The starting design was an antibody Fv set against helices of a Planctomycetales methylated-DNA--[protein]-cysteine S-methyltransferase. Every complex described here was modeled, and every outcome was predicted from those models rather than measured.

Target sequence, possibly one domain of the protein: MRQLELQQAVDDYFVTGILDWDLDRLDWQGISPFHRQVLLSCAKIPPGDTQTYGKLAATVGSPLAARAVGGAMANNRWPLVIPCHRVVGSNGKLTGYSGEGGVQTKRKLLDMERKLCKST

Starting design: VH: QVQLVQSGAEVKKPGSSVKVSCKASGGDAPTYVLSWVRQAPGQGLEWMGGIYTVLGYPNYAQKFQGRVTITADESTSTAYMELSSLRSEDTAVYYCARIVALKSKTRKRRSLGLGIWGQGTTVTVSS VL: QSALTQPASVSASPGQSITISCTGTSSDIRYDYYLSWYQQHPGKAPKLLIFDASERPSGVSHRFSGSKSGNTASLTISGLQAEDEADYYCSSSYSALYQVFGTGTKVTVL

Predicted complex (target, then binder):
């Protein structure tokens, strides 16, 4: 039931650009308070929008921790649900994506979101 | 309005492979979720597989596992289905179809359906 | 891969109503699966006729209605017209990357 429900939410994402999932349903066991804070803040980035590592670090109260934010993104257990592909370098460059397909997948996901969410 | 335009008819010998293309055109419409469905002469519709085109991850019907390859090239808005080790029973019309999200009046979650279909590609396998 | 069971053919005169059944196992048809119906005229691609068991896409006549109960779905065509002569397929899906089609029903308008 939960796994089927998540699969259908992922289906909706690839048709609409929107993935709607309750983050309290994720298994946060073993994730540091800092990583959890960063991942929850990442989850607030809307589809088609981006946030820099430095800005995300400032948002969670640790403005000099951009590298540590990168570590949280690299260890994200729930790609798409927590949209780490929306976190980019300070000049807008796509750097560091641990999901399959690397930087090219990150670009494709952002392009898809912009097309699907802008056309609505 | 999106259209799916497929490649032309093919005549193939047993044991060979065929690769059918499906190009999305018209409107503002990349196709991000696509299925392939075939129909042998006088027979019903048979789902072969589908793909999330951005991820390049297909899922195949068990019957075709090992013989079918579904891929997508986002830069050209084109998806492909390749069927290998062809047999006479693979003679069919092959369709691509786009999954569309449909607003349900009574459900929170959108429903999905094969809302846009290509014109079909006839593949004939004969010796 | 299994197929959903439909009658091979159904016939009726213009103006009458017909109902086409679509039966699967409990693993093929469930309340939380996407159930749809497709109409196919000879030589043409299928067209989405019903989604979510009972809803019509824009442009589909209200003469077409659908329902689902247990492991059986039904398509009803009321006020049968000559252009309704076609093949009809149900389909069930738990995911965008999975479909199972019914065996198909040929509707003949007498």
């Amino acid at each position: 039931m939960r796994q089927l429900e998540l699969q259908q939410a992922v289906d909706d994402y690839f048709v609409t650009g929107i993935l709607d999932w309750d983050l309290d349903r994720l298994d946060w066991q073993g994730i540091s308070p800092f990583h959890r804070q960063v991942l929850l803040s990442c989850a607030k980035i809307p589809p088609g929008d981006t946030q820099t590592y430095g800005k995300l670090a400032a948002t969670v109260g640790s403005p000099l921790a951009a590298r540590a934010v990168g570590g949280a993104m690299a260890n994200n257990r729930w790609p798409l649900v927590i949209p780490c592909h929306r976190v980019v370098g300070s000049n807008g460059k796509l750097t560091g994506y641990s999901g399959e397909g690397g930087v090219q997948t990150k670009r494709k996901l952002l392009d898809m979101e912009r097309k699907l969410c802008k056309s609505t | 309005q999106v259209q799916l335009v497929q490649s032309g008819a093919e005549v193939k010998k047993p044991g060979s492979s065929v690769k059918v293309s499906c190009k999305a055109s018209g409107g503002d419409a990349p196709t991000y979720v696509l299925s392939w469905v075939r129909q042998a002469p006088g027979q019903g519709l048979e789902w072969m597989g589908g793909i999330y085109t951005v991820l390049g991850y297909p899922n195949y019907a068990q019957k075709f596992q090992g013989r079918v390859t579904i891929t997508a090239d986002e830069s050209t808005s084109t998806a492909y289905m390749e069927l290998s080790s062809l047999r006479s029973e693979d003679t069919a019309v092959y369709y691509c179809a786009r999954i569309v999200a449909l607003k349900s009046k009574t459900r929170k979650r959108r429903s999905l359906g094969l809302g846009i279909w290509g014109q079909g590609t006839t593949v004939t396998v004969s010796s | 891969q299994s197929a959903l069971t439909q009658p091979a053919s159904v016939s009726a005169s213009p103006g009458q109503s017909i109902t086409i059944s679509c039966t699967g196992t409990s693993s093929d048809i469930r309340y939380d699966y996407y159930l749809s119906w497709y109409q196919q005229h000879p030589g043409k691609a299928p067209k989405l006729l019903i989604f979510d068991a009972s809803e019509r896409p824009s442009g589909v006549s209200h003469r077409f209605s659908g329902s689902k109960s247990g492991n059986t779905a039904s398509l009803t065509i009321s006020g049968l017209q000559a252009e309704d002569e076609a093949d009809y397929y149900c389909s069930s899906s738990y995911s965008a990357l999975y479909q199972v089609f019914g065996t198909g029903t040929k509707v003949t308008v007498l």

Binder residues carry a VH or VL label, and numbering runs sequentially along each chain. VH V33, Y52 and L55 gathered around target F14, while VH V33 and A101 touched target V15. VH P30, Y32 and V54 lay along the target helix bearing K108, M112 and K115. The VL loops mainly met target L4, Q8 and D11.

## Variant 1: VH 57 and 109

VH Y57K + VH R109L scored above the starting design and became the running best. In CDR-H2, the tyrosine had hydrogen-bonded to target E100, and the lysine formed a salt bridge with it instead. In CDR-H3, the leucine gave up the arginine's hydrogen bond to target Q8 but lay against Q8, A9 and D12. Either the charge pairing or the broader packing could have helped, since neither edit was tested alone.

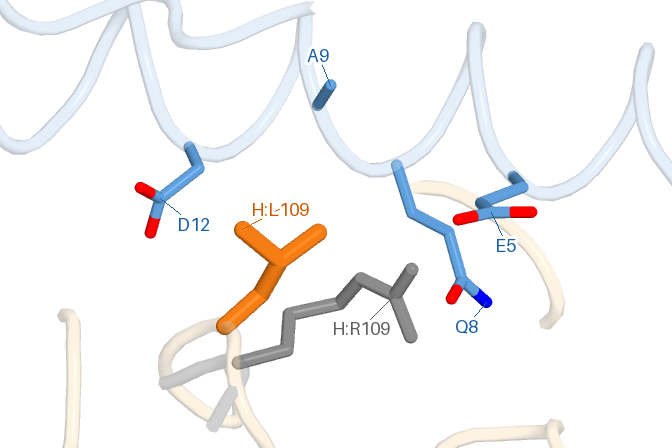
VH R109L beside target E5, Q8, A9 and D12, with the old side chain gray, the new one orange and target residues blue. Dashes in these pictures mark polar contacts in a single prediction; only those that persist from model to model count as bonds in the text.

## Variant 2: VH 33 and VL 31

VH V33Y + VL Y31F was predicted to be severely damaging and was dropped. The new VH tyrosine kept the valine's contacts with target F14 and V15 and added a hydrogen bond to D11, but VH Y52 lost its hydrogen bonds to target Q7 and D11. The VL edit removed only a glancing contact with target M1. Crowding by the larger ring at VH 33 was a plausible but unproven cause.

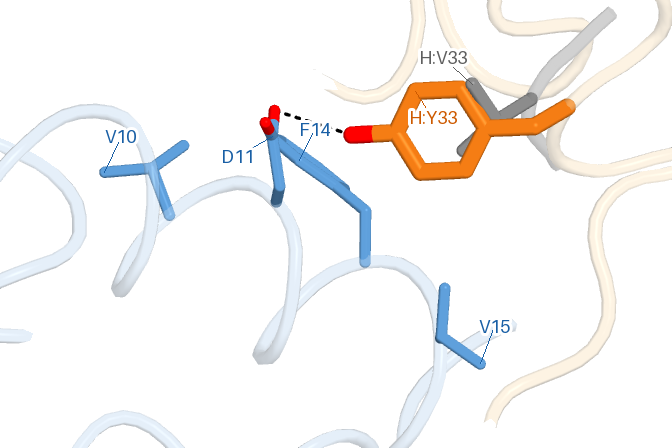
VH V33Y with target V10, D11, F14 and V15.

## Variant 3: VH 30

VH P30D scored level with the running best and was not kept. Like the proline, this CDR-H1 aspartate rested against target K115, and it added a salt bridge there. VL S95 also gained a hydrogen bond to target Q7. Polar groups must shed water to pair up, which may explain why the new bonds brought no net gain.

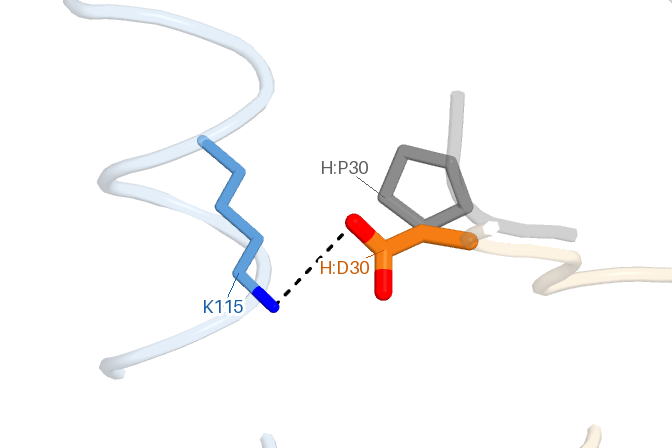
VH P30D next to target K115.

## Variant 4: VH 52

The single edit VH Y52I was predicted to be advantageous and was carried forward. The CDR-H2 tyrosine had hydrogen-bonded to target Q7 and D11 and touched V10 and F14. Isoleucine retained only the F14 contact, and nearby VH V54 now reached that ring too, while VL S95 lost a hydrogen bond to target D11. A compact nonpolar side chain apparently suited the surface around target F14 well enough to outweigh the lost bonds.

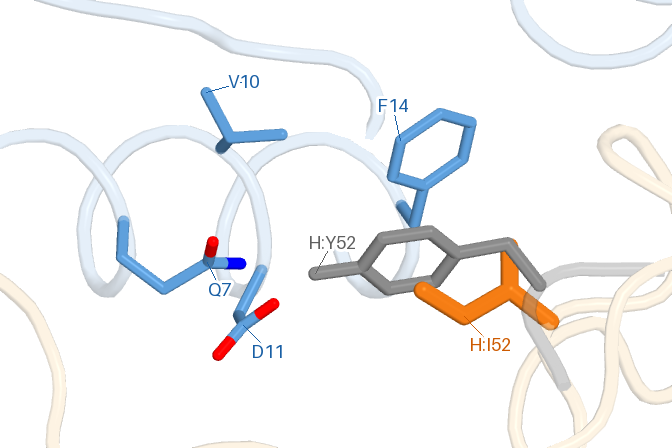
VH Y52I among target Q7, V10, D11 and F14.

## Variant 5: VH 54 and 101

VH V54M + VH A101M was predicted to be tolerated, with no gain, so the running best stood. VH M54 still met target K108, L109 and M112 but lost the valine's contact with F14. In CDR-H3, VH M101 touched target T16, where alanine had touched V15. The longer, flexible side chains seemed to redistribute the packing without improving it.

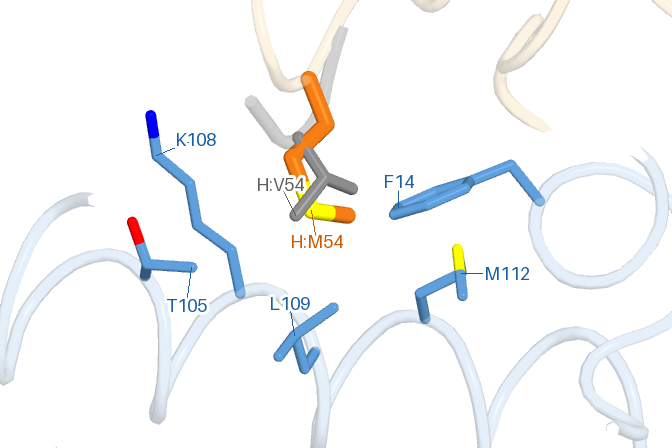
VH V54M with target F14, T105, K108, L109 and M112.

## Variant 6: VH 29, 57 and 100, and VL 95

VH A29I + VH K57H + VH V100Y + VL S95Y scored far below the running best and was discarded. Histidine replaced the salt bridge to target E100 with a hydrogen bond. VL Y95 pressed against target Q7, Q8 and D11, a surface the serine had only skimmed, while VH I29 and Y100 found no lasting partner. The binder shifted, and VH V33 lost target V15. The added bulk may have displaced it, though no single edit could be blamed.

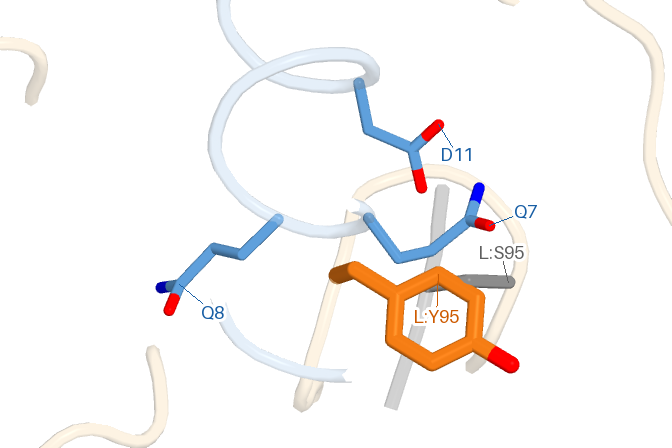
VL S95Y beside target Q7, Q8 and D11.

## Variant 7: VH 28 and 52

The pair VH D28W + VH I52R was predicted to be strongly damaging and was not adopted. VH 28 made no stable target contact before or after. The arginine kept the isoleucine's contact with target F14 and added a salt bridge to D11, yet VH V33 came away from target F14 and V15, and VH I99 from V15. This fitted the earlier suggestion that VH 52 favored a compact nonpolar residue: the new charge pair appeared to come at the expense of the surrounding hydrophobic packing.

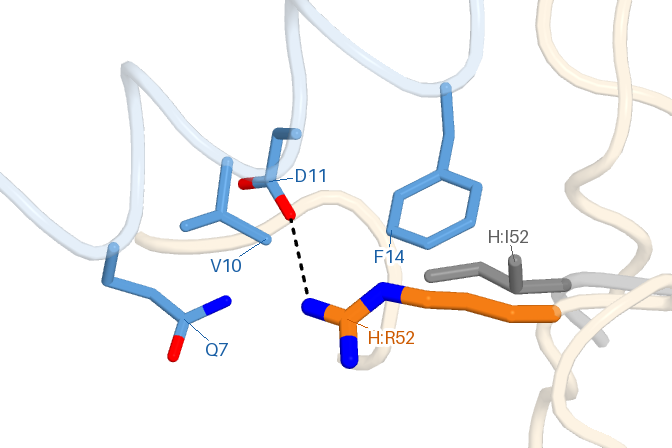
VH I52R with target Q7, V10, D11 and F14.

## Variant 8: VH 28, 32, 99 and 112

With VH D28Q + VH Y32M + VH I99Y + VH L112Y, the design scored far below the running best, which was retained. VH Y32 had covered target M112 and L116, whereas methionine touched F14 and M112. Both new CDR-H3 tyrosines stayed on target V15, and VH Y112 traded contact with target D11 for a hydrogen bond to D12. VH Q28 merely brushed target K115. The binder moved, possibly because the rings crowded target V15 or because CDR-H1 had lost its aromatic support.

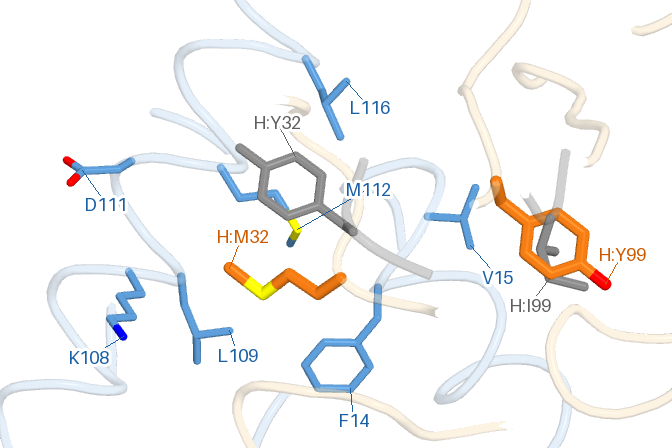
VH Y32M + VH I99Y with target F14, V15, K108, L109, D111, M112 and L116.

## Variant 9: VH 29, 54 and 107, and VL 95

VH A29R + VH V54Q + VH R107H + VL S95H was predicted to be highly damaging and was set aside. The variant could not be placed reliably on the target, so its contacts were unknown. Of the replaced residues, only VH V54 had been well engaged, against target F14, K108, L109 and M112. A polar glutamine in that largely nonpolar site was a reasonable suspect, but no more than that.

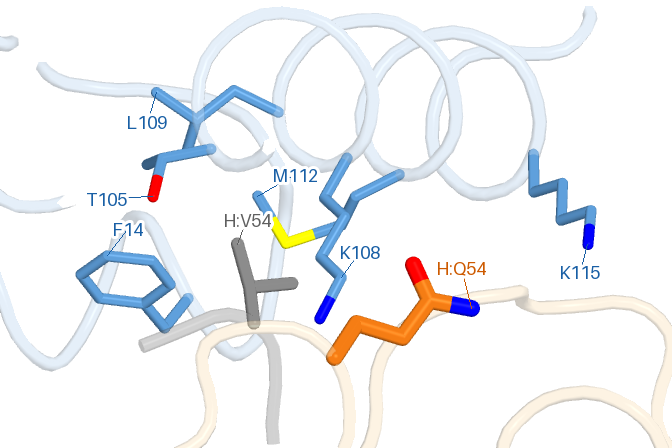
VH V54Q, with the variant superimposed on the earlier design's pose, near target F14, T105, K108, L109, M112 and K115.

## Variant 10: VL 32

On its own, VL D32G scored below the running best and was rejected. The CDR-L1 aspartate had touched target L4 and made a backbone hydrogen bond with Q8, and glycine held neither. Farther away, VH V54 lost target L109 and M112. New salt bridges from VH K57 to target D11 and from VH E74 to target K108 did not make up the deficit. The aspartate probably helped seat this edge of the interface.

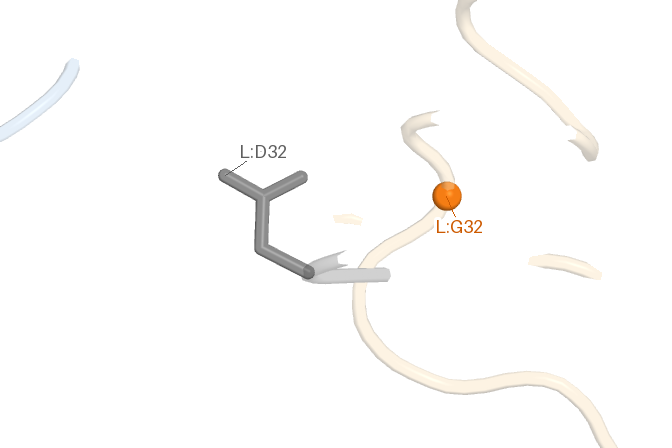
VL D32G, with the old binder overlaid on the new pose and no target residue near enough to draw.

## Variant 11: VH 30 again

VH P30D, now tried alongside VH I52, was again predicted to be tolerated without benefit and was not kept. The aspartate once more added a salt bridge to the proline's contact with target K115. The binder shifted, gaining a hydrogen bond from VL Y34 to target D12 but losing some packing at VH V54 and A101. These gains and losses may have canceled out.

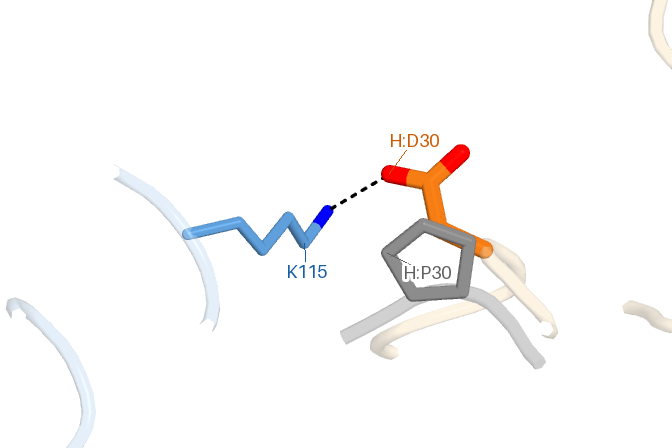
VH P30D and target K115.

## Variant 12: VH 32 and 99

VH Y32S + VH I99M scored below the running best and went no further. Serine hydrogen-bonded to the backbone of target F14 but gave up the tyrosine's hold on M112 and L116. Methionine preserved the isoleucine's contact with target V15. The binder also moved, bringing VH R107 near the similarly charged target R2. Loss of the aromatic ring was a likely contributor, although the edits were not separated.

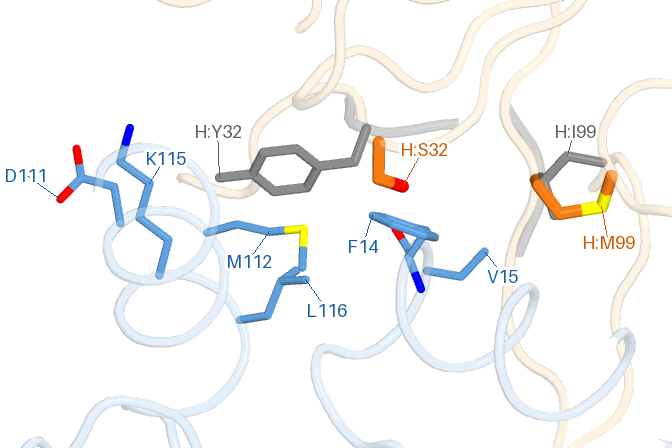
VH Y32S + VH I99M with target F14, V15, D111, M112, K115 and L116.

## Variant 13: VH 99 and VL 32

VH I99Y + VL D32E was predicted to be damaging, leaving the running best in place. The tyrosine still met target V15. The glutamate only grazed target Q8, having lost the aspartate's backbone hydrogen bond there and its contact with L4, and the binder settled differently. Keeping the negative charge at VL 32 thus did not preserve its contacts, at least alongside a bulkier VH 99.

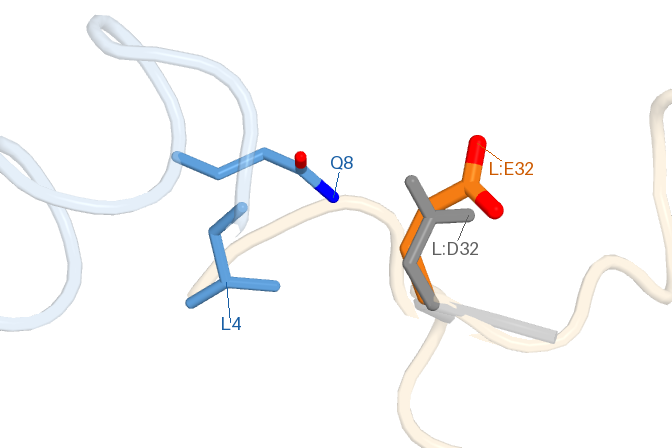
VL D32E near target L4 and Q8, with the old binder overlaid on the new pose.

## Variant 14: VH 99 and VL 32 again

The combination VH I99L + VL D32G scored below the running best and was dropped. Leucine stayed against target V15, while glycine again let go of target L4 and Q8. As the binder shifted, VH P30 lost target K115 and VH Y32 lost target L116. VL D32G had been damaging alone, so the result said little against the leucine.

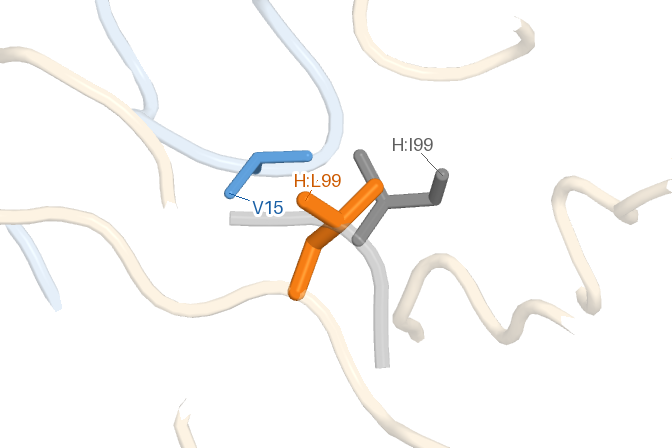
VH I99L beside target V15.

## Variant 15: VH 30, 110 and 112, and VL 94

VH P30D + VH R110P + VH L112I + VL Y94P scored above the running best and replaced it. VH D30 made its salt bridge with target K115. VH P110 kept the arginine's contact with target T16 and extended to the nonpolar I18, while VH I112 held target V15 but left D11. VL P94 only brushed target Q8, giving up the tyrosine's backbone hydrogen bond there and its contact with L4. Elsewhere, VH K57 paired with target D11 and VH E74 with target K108, and VH V54 lost target L109 and M112.

Because VH P30D alone had made no difference, the gain presumably needed one or more of the other edits. Proline restricts the backbone and may have steadied CDR-H3 against target I18.

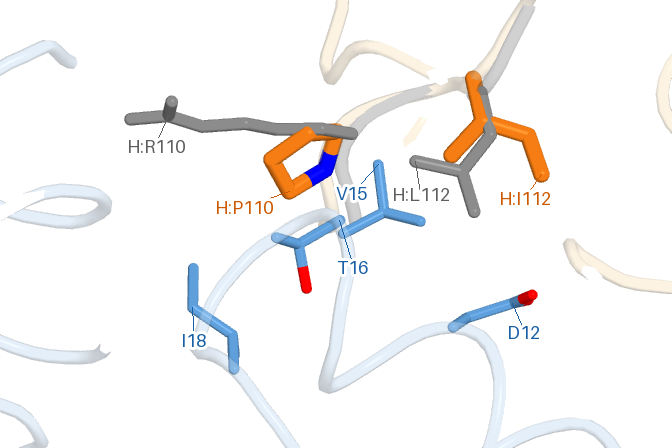
VH R110P + VH L112I near target D12, V15, T16 and I18, with the old binder overlaid on the new pose.

## Variant 16: VH 32, 55 and 57, and VL 97

VH Y32V + VH L55M + VH K57N + VL L97N was predicted to be severely damaging and was not kept. VH V32 no longer reached target M112 or L116, and VH N57 lost the lysine's salt bridge to target D11. VH M55 kept target F14 and added T105, while VL N97 stayed against target D11. The losses at VH 32 and 57 offered the most direct explanation, though their shares were unknown.

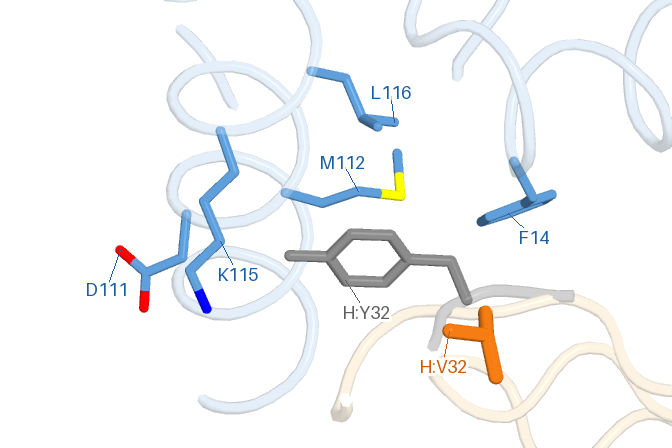
VH Y32V with target F14, D111, M112, K115 and L116.

## The final design and what the target wants

The overall best was variant 15, which scored far above the start and had a confidently predicted interface. It carried VH P30D + VH Y52I + VH Y57K + VH R109L + VH R110P + VH L112I + VL Y94P.

Final design: VH: QVQLVQSGAEVKKPGSSVKVSCKASGGDADTYVLSWVRQAPGQGLEWMGGIITVLGKPNYAQKFQGRVTITADESTSTAYMELSSLRSEDTAVYYCARIVALKSKTRKLPSIGLGIWGQGTTVTVSS VL: QSALTQPASVSASPGQSITISCTGTSSDIRYDYYLSWYQQHPGKAPKLLIFDASERPSGVSHRFSGSKSGNTASLTISGLQAEDEADYYCSSSPSALYQVFGTGTKVTVL

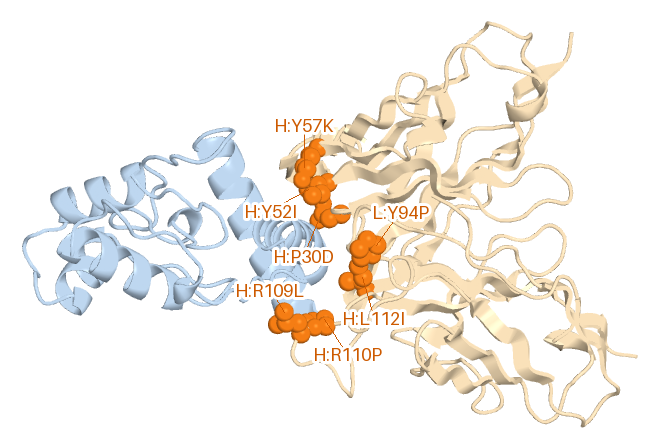
The whole final complex, with the target pale blue, the binder pale orange and side chains that differ from the start as orange spheres.

The predictions favored compact nonpolar side chains around target F14 and V15: VH V33, I52, V54 and L55 at the phenylalanine, and VH V33, I99, A101 and I112 at the valine. Isoleucine at VH 52 had the clearest support, as the only edit to improve the design alone. Beside this core, the predictions favored tyrosine at VH 32 over target M112 and L116. Every variant replacing it scored lower, though always with other edits present. VH L109 and P110 extended the nonpolar surface to target I18.

Around the rim, the best model matched charges, with VH K57 at target D11, VH E74 at target K108 and VH D30 at target K115, although that last pair brought no gain alone. VL Y34 and A96 hydrogen-bonded to target D12. Aspartate was preferred to glycine at VL 32, even though it was not among the final contacts.

The predictions generally disfavored variants that put bulky rings or polar side chains into the core, shrank VH 32 or removed the positive charge at VH 57. An extra hydrogen bond or salt bridge was no guarantee of better predicted binding, and a well-fitted nonpolar surface over target F14 and V15 appeared to matter more.